Designing a nanobody against an I42 family protease inhibitor

The nanobody covers a surface made mostly of beta strands on its target, a protease inhibitor I42 family protein from Ferruginibacter. Hydrophobic side chains lie there among small polar and charged ones. Structures and binding outcomes alike are computer predictions, not measurements.

Target sequence: MPSVTLSVNEKKELRFPGLGTAGYRWKCNLDDETKVKVERQLDDKPMKQNTVGASNDEIFTLTALKKGTVHATFIQYRNWEPESSAIKKMGYTIEIF

Starting nanobody: EVQLQASGGGLVQAGGSLRLSCAASGSTSSIEAMAWYRQSPGKERELVAKSFKGRTKYADSVKGRFTISNDAAKNTVDLQMNSLKPEDTAVYYCNATTWIDDEYVSGPTDVWGQGTQVTVSS

The predicted pose of the binder on its target:
Amino acid sequence: MPSVTLSVNEKKELRFPGLGTAGYRWKCNLDDETKVKVERQLDDKPMKQNTVGASNDEIFTLTALKKGTVHATFIQYRNWEPESSAIKKMGYTIEIF
Amino acid sequence: EVQLQASGGGLVQAGGSLRLSCAASGSTSSIEAMAWYRQSPGKERELVAKSFKGRTKYADSVKGRFTISNDAAKNTVDLQMNSLKPEDTAVYYCNATTWIDDEYVSGPTDVWGQGTQVTVSS
């Protein structure tokens, strides 16, 4: 049960290994969207040479909006498949001071 | 690696006080926040108090009775518990949150101490 700890207005980035070349992407589900803003970006830095089929990491920027506790669930899935078929699932408790 | 050592538990009568102490060792410069949790039999572990960048947060059930204090120079976090009630009986756990941010991994890692028993008799 890892915790992400932030002050109000602080930003932190979570980095997830990508499998975009196989059609997978990460998605963040929050139990309270009024307290945290979440923005997803692909890390578009060049991949290492000789890494055929490698996928870029996915970066999620969390911005704390209000004090409180928010539960975030990150899933890695193909968006044409149900979320229940996700190949990875990561839970975080976001504590905002 | 960070290691945590908790101490100060014991048996006390209702209305009494105890002070728990947690000392961090190892790679302590990576510690971002320190906290105390507790767990009663048959219940899930719950946050009691957390300290982050000079700010504190408490569970509603302990506000006004418990005080968390942090000594960054000693890498310790203490929990002063006053006006203890039988409902405060639990195993208390120290926790430290570290943040990893490198070219391949970015995110939190939690470290837990061994629990210390607090028993409040009526």
């Amino acid at each position: 049960m890892p915790s992400v700890t932030l002050s109000v207005n602080e930003k932190k980035e979570l980095r997830f290994p990508g499998l975009g070349t196989a059609g997978y992407r990460w998605k963040c589900n929050l139990d309270d969207e009024t307290k945290v803003k979440v923005e997803r970006q692909l890390d578009d830095k060049p991949m290492k040479q000789n890494t055929v089929g490698a996928s870029n990491d996915e970066i999620f920027t969390l911005t704390a909006l209000k004090k409180g506790t928010v539960h975030a669930t990150f899933i890695q899935y193909r968006n044409w498949e149900p979320e229940s078929s996700a190949i990875k699932k990561m839970g975080y408790t976001i504590e905002i001071f | 690696e960070v290691q945590l050592q908790a101490s100060g538990g014991g048996l006390v009568q209702a209305g009494g006080s105890l002070r728990l102490s947690c000392a961090a060792s190892g790679s302590t410069s990576s510690i971002e926040a320190m906290a105390w949790y507790r767990q009663s039999p048959g219940k899930e572990r719950e946050l009691v108090a957390k300290s982050f960048k000079g700010r504190t947060k408490y569970a509603d059930s302990v506000k006004g009775r418990f005080t968390i204090s942090n000594d960054a120079a000693k890498n310790t976090v203490d929990l002063q518990m006053n006006s203890l009630k039988p409902e405060d009986t639990a195993v208390y756990y120290c926790n430290a949150t570290t943040w990893i941010d490198d070219e391949y991994v970015s995110g939190p890692t939690d470290v837990w101490g061994q629990g210390t028993q607090v028993t409040v008799s009526s």

Numbering runs sequentially along each chain, not by an antibody scheme. Every swap is made in the running best binder, initially this starting nanobody.

1. Is swapping lysine 50 to isoleucine and proline 108 to phenylalanine likely to gain or lose affinity? Lys50 hydrogen-bonds to target Thr5 and touches Phe97, while Pro108 rests on target Ser3, Val4 and Tyr92. A large loss is likely. No reliable pose emerges; a lost hydrogen bond or crowding by the larger ring could be responsible.

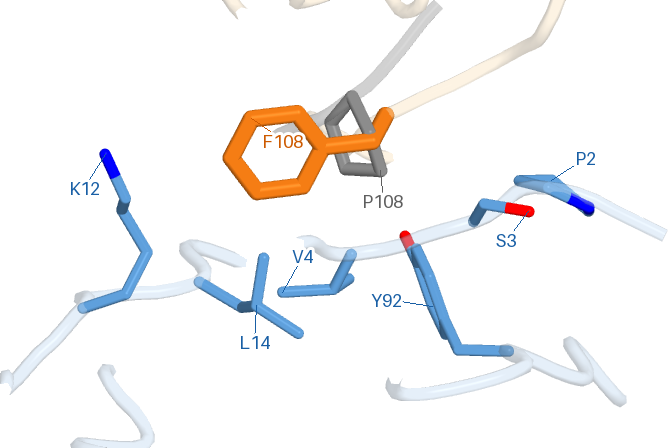
Proline 108 to phenylalanine, with the old side chain gray, the new one orange, and target residues including Ser3, Val4 and Tyr92 blue. Only one of the repeated predictions is pictured each time, with dashes for its possible hydrogen bonds; a bond that most other predictions lack is treated as absent in the text.

2. Is phenylalanine 52 to leucine an upgrade or a downgrade? This CDR2 ring lies against target Thr5, Leu6 and Phe97. A steep downgrade is predicted. The binder's placement becomes uncertain, perhaps because leucine cannot match the ring's broad, flat surface.

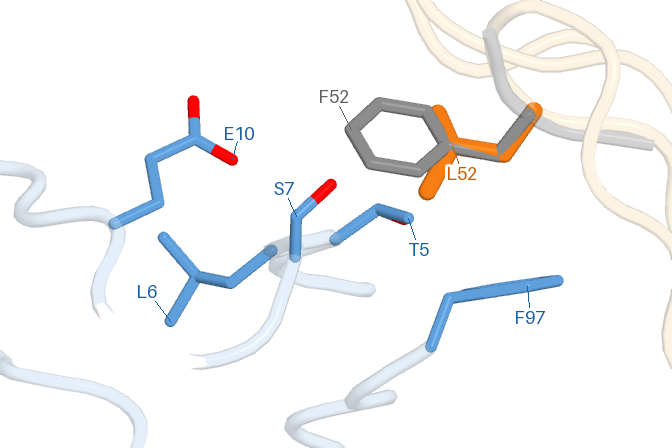
Phenylalanine 52 to leucine, overlaid on the earlier pose beside target Thr5, Leu6 and Phe97.

3. Would tyrosine 104 to arginine with serine 106 to isoleucine be expected to raise or lower binding? In CDR3, Tyr104 touches target Lys48, and Ser106 hydrogen-bonds to the backbone of target Glu13 and Arg15. Lower it, most likely. The new contacts are unclear, but arginine may repel Lys48, or isoleucine may crowd the strand.

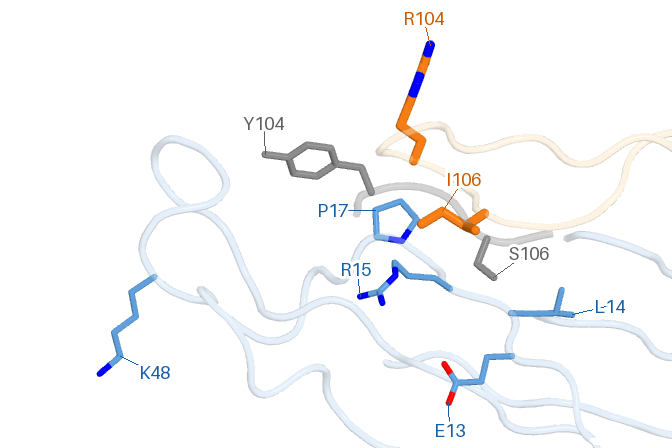
Tyrosine 104 to arginine and serine 106 to isoleucine, near target Glu13, Arg15 and Lys48.

4. What affinity change is expected from serine 106 to threonine, at those same backbone bonds? None to speak of, so serine stays. Thr106 only grazes target Glu13, Leu14 and Arg15, suggesting that serine's bonds are not essential.

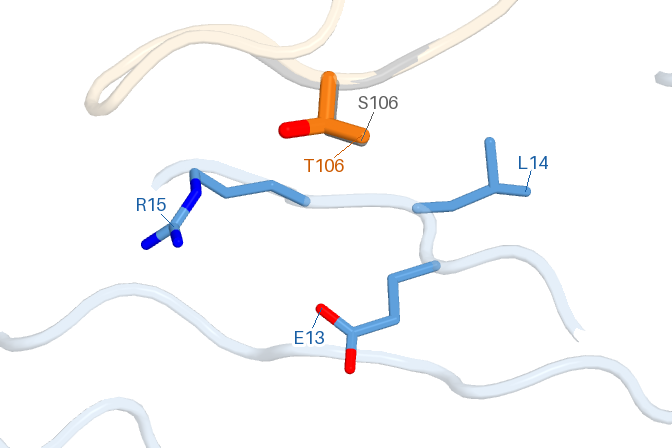
Serine 106 to threonine, beside target Glu13, Leu14 and Arg15.

5. Is it worth swapping glutamate 32 to asparagine and serine 106 to aspartate? Glu32 in CDR1 forms a salt bridge with target Lys12, and Ser106 holds the nearby target backbone. Probably not; binding is predicted to fall. With no dependable pose, the missing bridge and a poorly accommodated aspartate are both plausible causes.

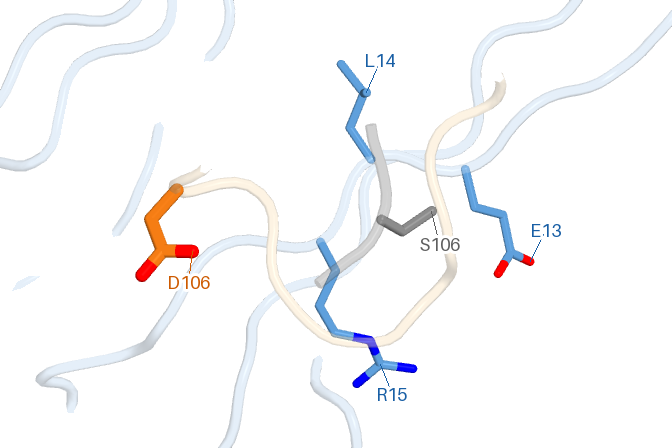
Serine 106 to aspartate, overlaid on the earlier pose beside target Glu13, Leu14 and Arg15.

6. How would binding shift with lysine 50 to leucine and serine 106 to tyrosine? Lys50 meets target Thr5 and Phe97, and Ser106 meets target Glu13 and Arg15. It would likely weaken. The pose is unresolved, though leucine cannot make lysine's hydrogen bond and tyrosine may be too bulky.

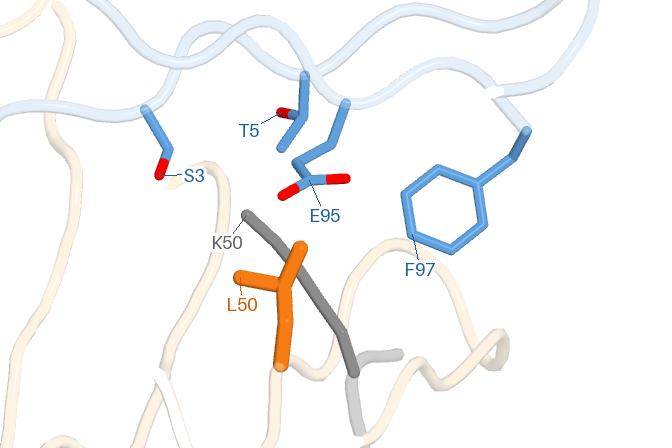
Lysine 50 to leucine, near target Ser3, Thr5, Glu95 and Phe97.

7. Is threonine 97 to arginine likely to gain or lose affinity? This CDR3 threonine only brushes target Ser3. It is likely to lose a great deal. No trustworthy pose results, possibly because a long, positive side chain fits badly near target Lys12.

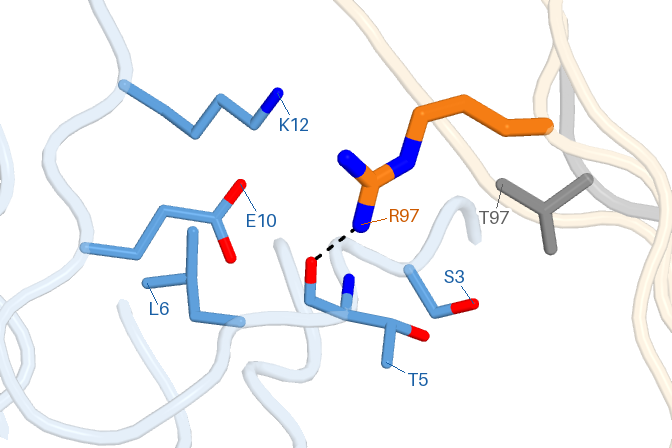
Threonine 97 to arginine, near target Ser3, Thr5 and Lys12.

8. Is tryptophan 99 to serine with glycine 107 to tryptophan an upgrade or a downgrade? Trp99 covers target Val4, Lys12 and Leu14, while Gly107 just reaches Leu14. A severe downgrade is expected. The contacts cannot be trusted, but serine may uncover the hydrophobic patch, and the new tryptophan may lack room.

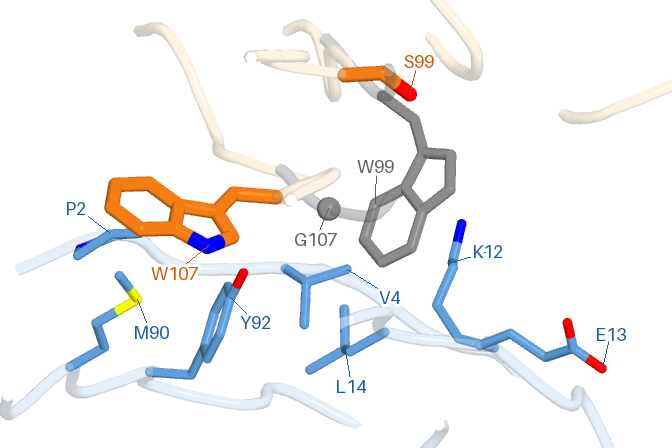
Tryptophan 99 to serine and glycine 107 to tryptophan, near target Val4, Lys12 and Leu14.

9. Would aspartate 110 to glycine, where CDR3 leans on target Pro2, be expected to raise or lower binding? Lower it, most likely. The binder has no clear placement; removing the side chain may cost that contact or loosen the loop.

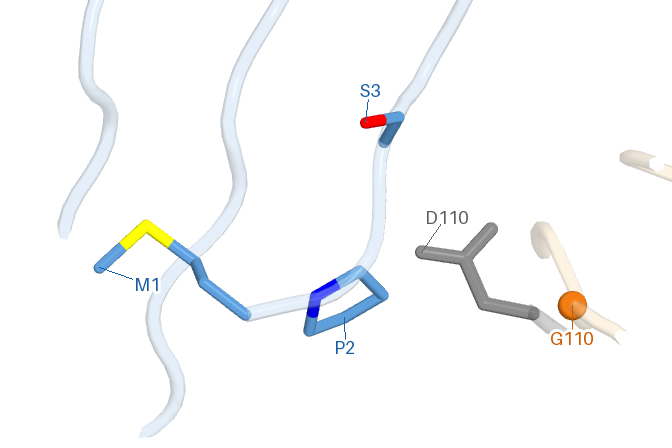
Aspartate 110 to glycine, beside target Met1, Pro2 and Ser3.

10. What affinity change is expected from glutamate 32 to methionine with phenylalanine 52 to tyrosine? Glu32 pairs with target Lys12, and Phe52 sits on target Thr5, Leu6 and Phe97. A large decrease is predicted. No convincing pose remains. Methionine cannot keep the salt bridge, though this trial alone cannot separate the swaps.

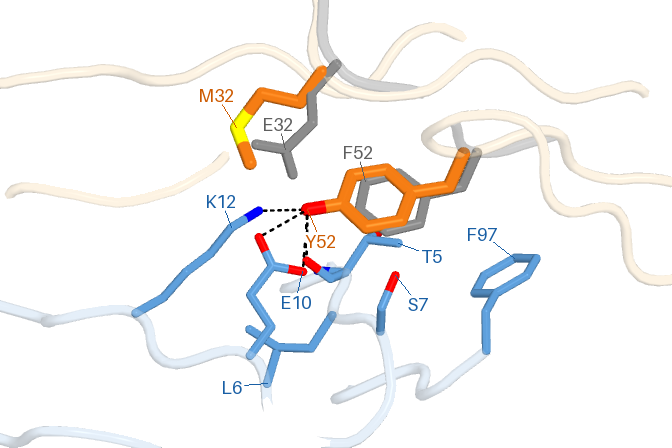
Glutamate 32 to methionine and phenylalanine 52 to tyrosine, near target Thr5, Glu10 and Lys12.

11. Is it worth swapping phenylalanine 52 to tyrosine and arginine 55 to lysine? Phe52 touches target Thr5, Leu6 and Phe97, while Arg55 lies against Phe97 and hydrogen-bonds to its backbone. Probably, yes. A gain is predicted, and both swaps enter the running best. Tyr52 keeps the ring contacts and adds hydrogen bonds to target Glu10, Lys12 and the Thr5 backbone; Lys55 keeps only the packing. The new hydroxyl may help, although neither swap is isolated. Since tyrosine is tolerated here, suspicion in trial 10 falls on replacing Glu32.

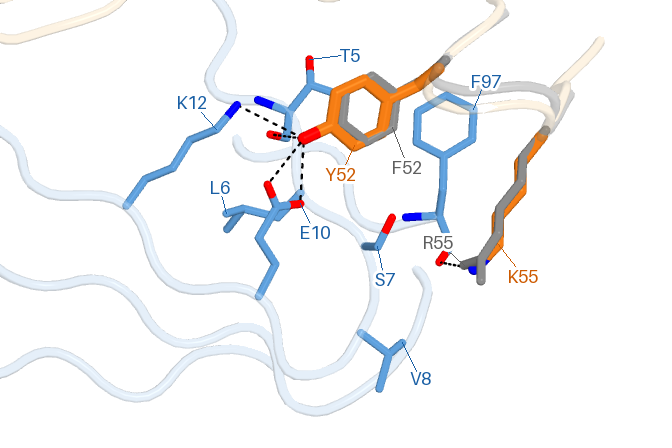
Phenylalanine 52 to tyrosine and arginine 55 to lysine, near target Thr5, Glu10, Lys12 and Phe97.

12. How would binding shift with threonine 97 to glutamate and serine 106 to threonine? Thr97 skims target Ser3, and Ser106 bonds to the backbone of target Glu13 and Arg15. It would probably strengthen greatly, and both swaps are kept. Glu97 fits against target Ser3, Val4 and Thr5, hydrogen-bonds to Ser3 and Thr5, and forms a salt bridge with Lys12. Thr106 rests on and hydrogen-bonds to target Arg15, while binder Lys50 gains a bond to target Ser3. Trials 4 and 7 hint that the negative charge matters, but the credit here belongs to the pair.

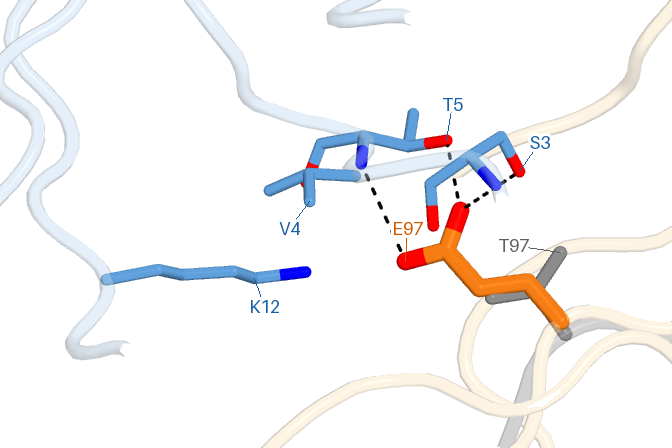
Threonine 97 to glutamate, beside target Ser3, Val4, Thr5 and Lys12.

13. Is tyrosine 52 to lysine likely to gain or lose affinity? Tyr52 contacts target Thr5, Leu6, Ser7 and Phe97, with hydrogen bonds to Thr5, Glu10 and Lys12. It is likely to lose affinity. The pose changes and Lys52 finds no lasting partner, suggesting that the ring helps seat the binder.

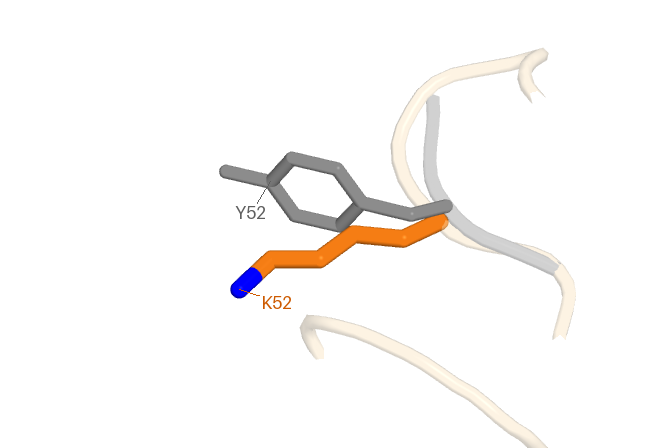
Tyrosine 52 to lysine, with the old binder overlaid on the new pose and no target residue close enough to draw.

14. Is aspartate 102 to asparagine with valine 105 to glycine an upgrade or a downgrade? In CDR3, Asp102 lightly touches target Arg15, and Val105 has no consistent contact. A major downgrade is predicted. Asn102 holds nothing steadily, and Gly105 grazes target Lys89 and Met90. Binder Tyr52 also loses target Ser7, and binder Lys57 loses its bond to the target's Gly68 backbone. A floppier loop or the lost charge may unsettle the interface.

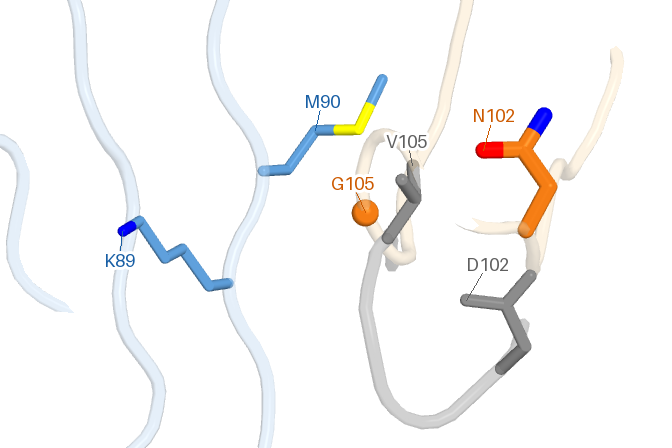
Aspartate 102 to asparagine and valine 105 to glycine, with the old binder overlaid on the new pose near target Lys89 and Met90.

15. Would threonine 98 to valine, at a CDR3 position with no regular target contact, be expected to raise or lower binding? Raise it, most likely, and the swap is kept. Val98 makes no regular contact either, so its contacts do not explain the gain. It may help the loop hold its shape.

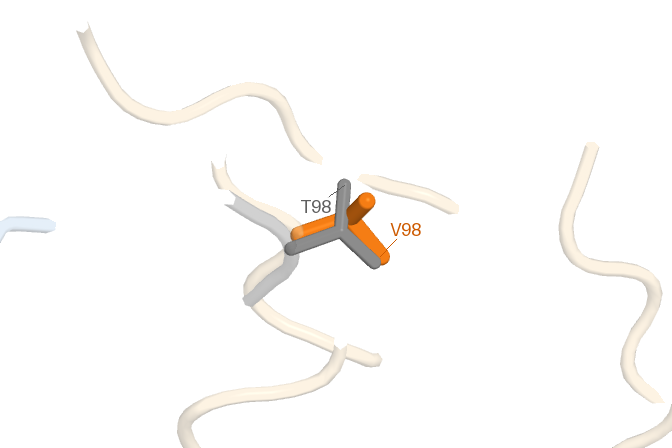
Threonine 98 to valine, with no target residue close enough to draw.

16. What affinity change is expected from aspartate 102 to glutamine with glutamate 103 to tyrosine? Both old residues now hydrogen-bond through their backbones to target Arg15, and Glu103 also to target Lys48. A large decrease is predicted. Neither replacement stays in contact, perhaps because the acidic side chains help position the loop by these positive residues.

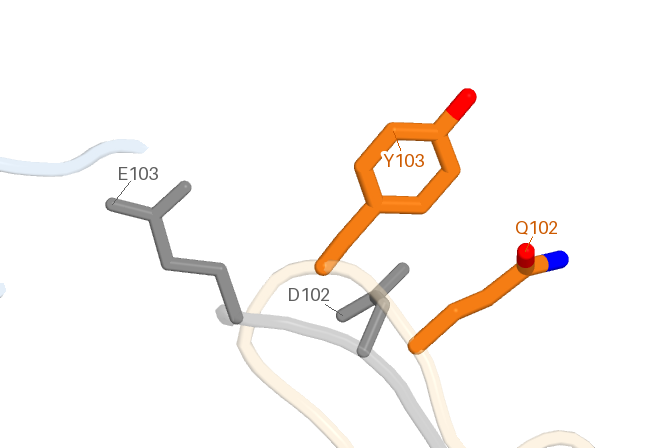
Aspartate 102 to glutamine and glutamate 103 to tyrosine, with the old binder overlaid on the new pose and no target residue close enough to draw.

The best design overall comes from trial 15 and carries Tyr52, Lys55, Glu97, Val98 and Thr106. It is predicted to bind far better than the start, with a confidently modelled interface.

Final nanobody: EVQLQASGGGLVQAGGSLRLSCAASGSTSSIEAMAWYRQSPGKERELVAKSYKGKTKYADSVKGRFTISNDAAKNTVDLQMNSLKPEDTAVYYCNAEVWIDDEYVTGPTDVWGQGTQVTVSS

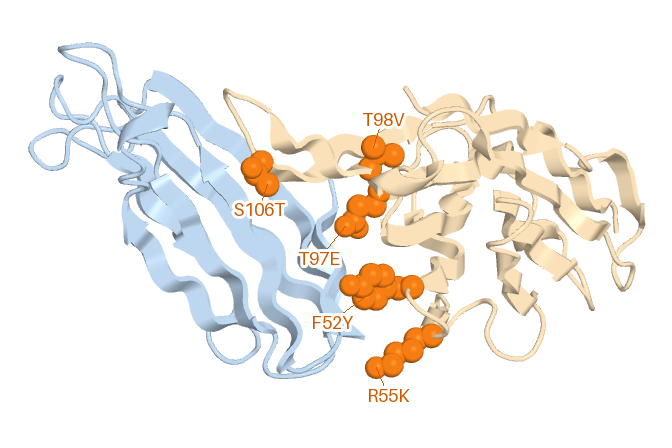
The final complex, with the target pale blue, the binder pale orange and side chains that differ from the start as orange spheres.

The predictions favor a binder that combines aromatic packing with complementary charge. In CDR2, position 52 suits an aromatic ring against target Thr5, Leu6 and Phe97, with tyrosine adding hydrogen bonds. Around it, binder Lys50 bonds to target Ser3 and Thr5, and binder Lys53 and Lys57 pair with target Glu10 and Glu95. Target Lys12 is best met by the binder's acidic Glu32 and Glu97.

In CDR3, the favored design keeps Trp99 and Pro108 around target Val4, Asp110 against target Pro2, and acids at 101 to 103 near target Arg15, with valine at 98 and serine or threonine at 106. The predictions argue against leucine or lysine at 52, arginine at 97 and glycine at 110. On the weaker evidence of paired swaps, they also discourage hydrophobic residues at 50, large ones at 106 to 108, shrinking Trp99 or Val105, and removing the negative charges at 32, 102 and 103.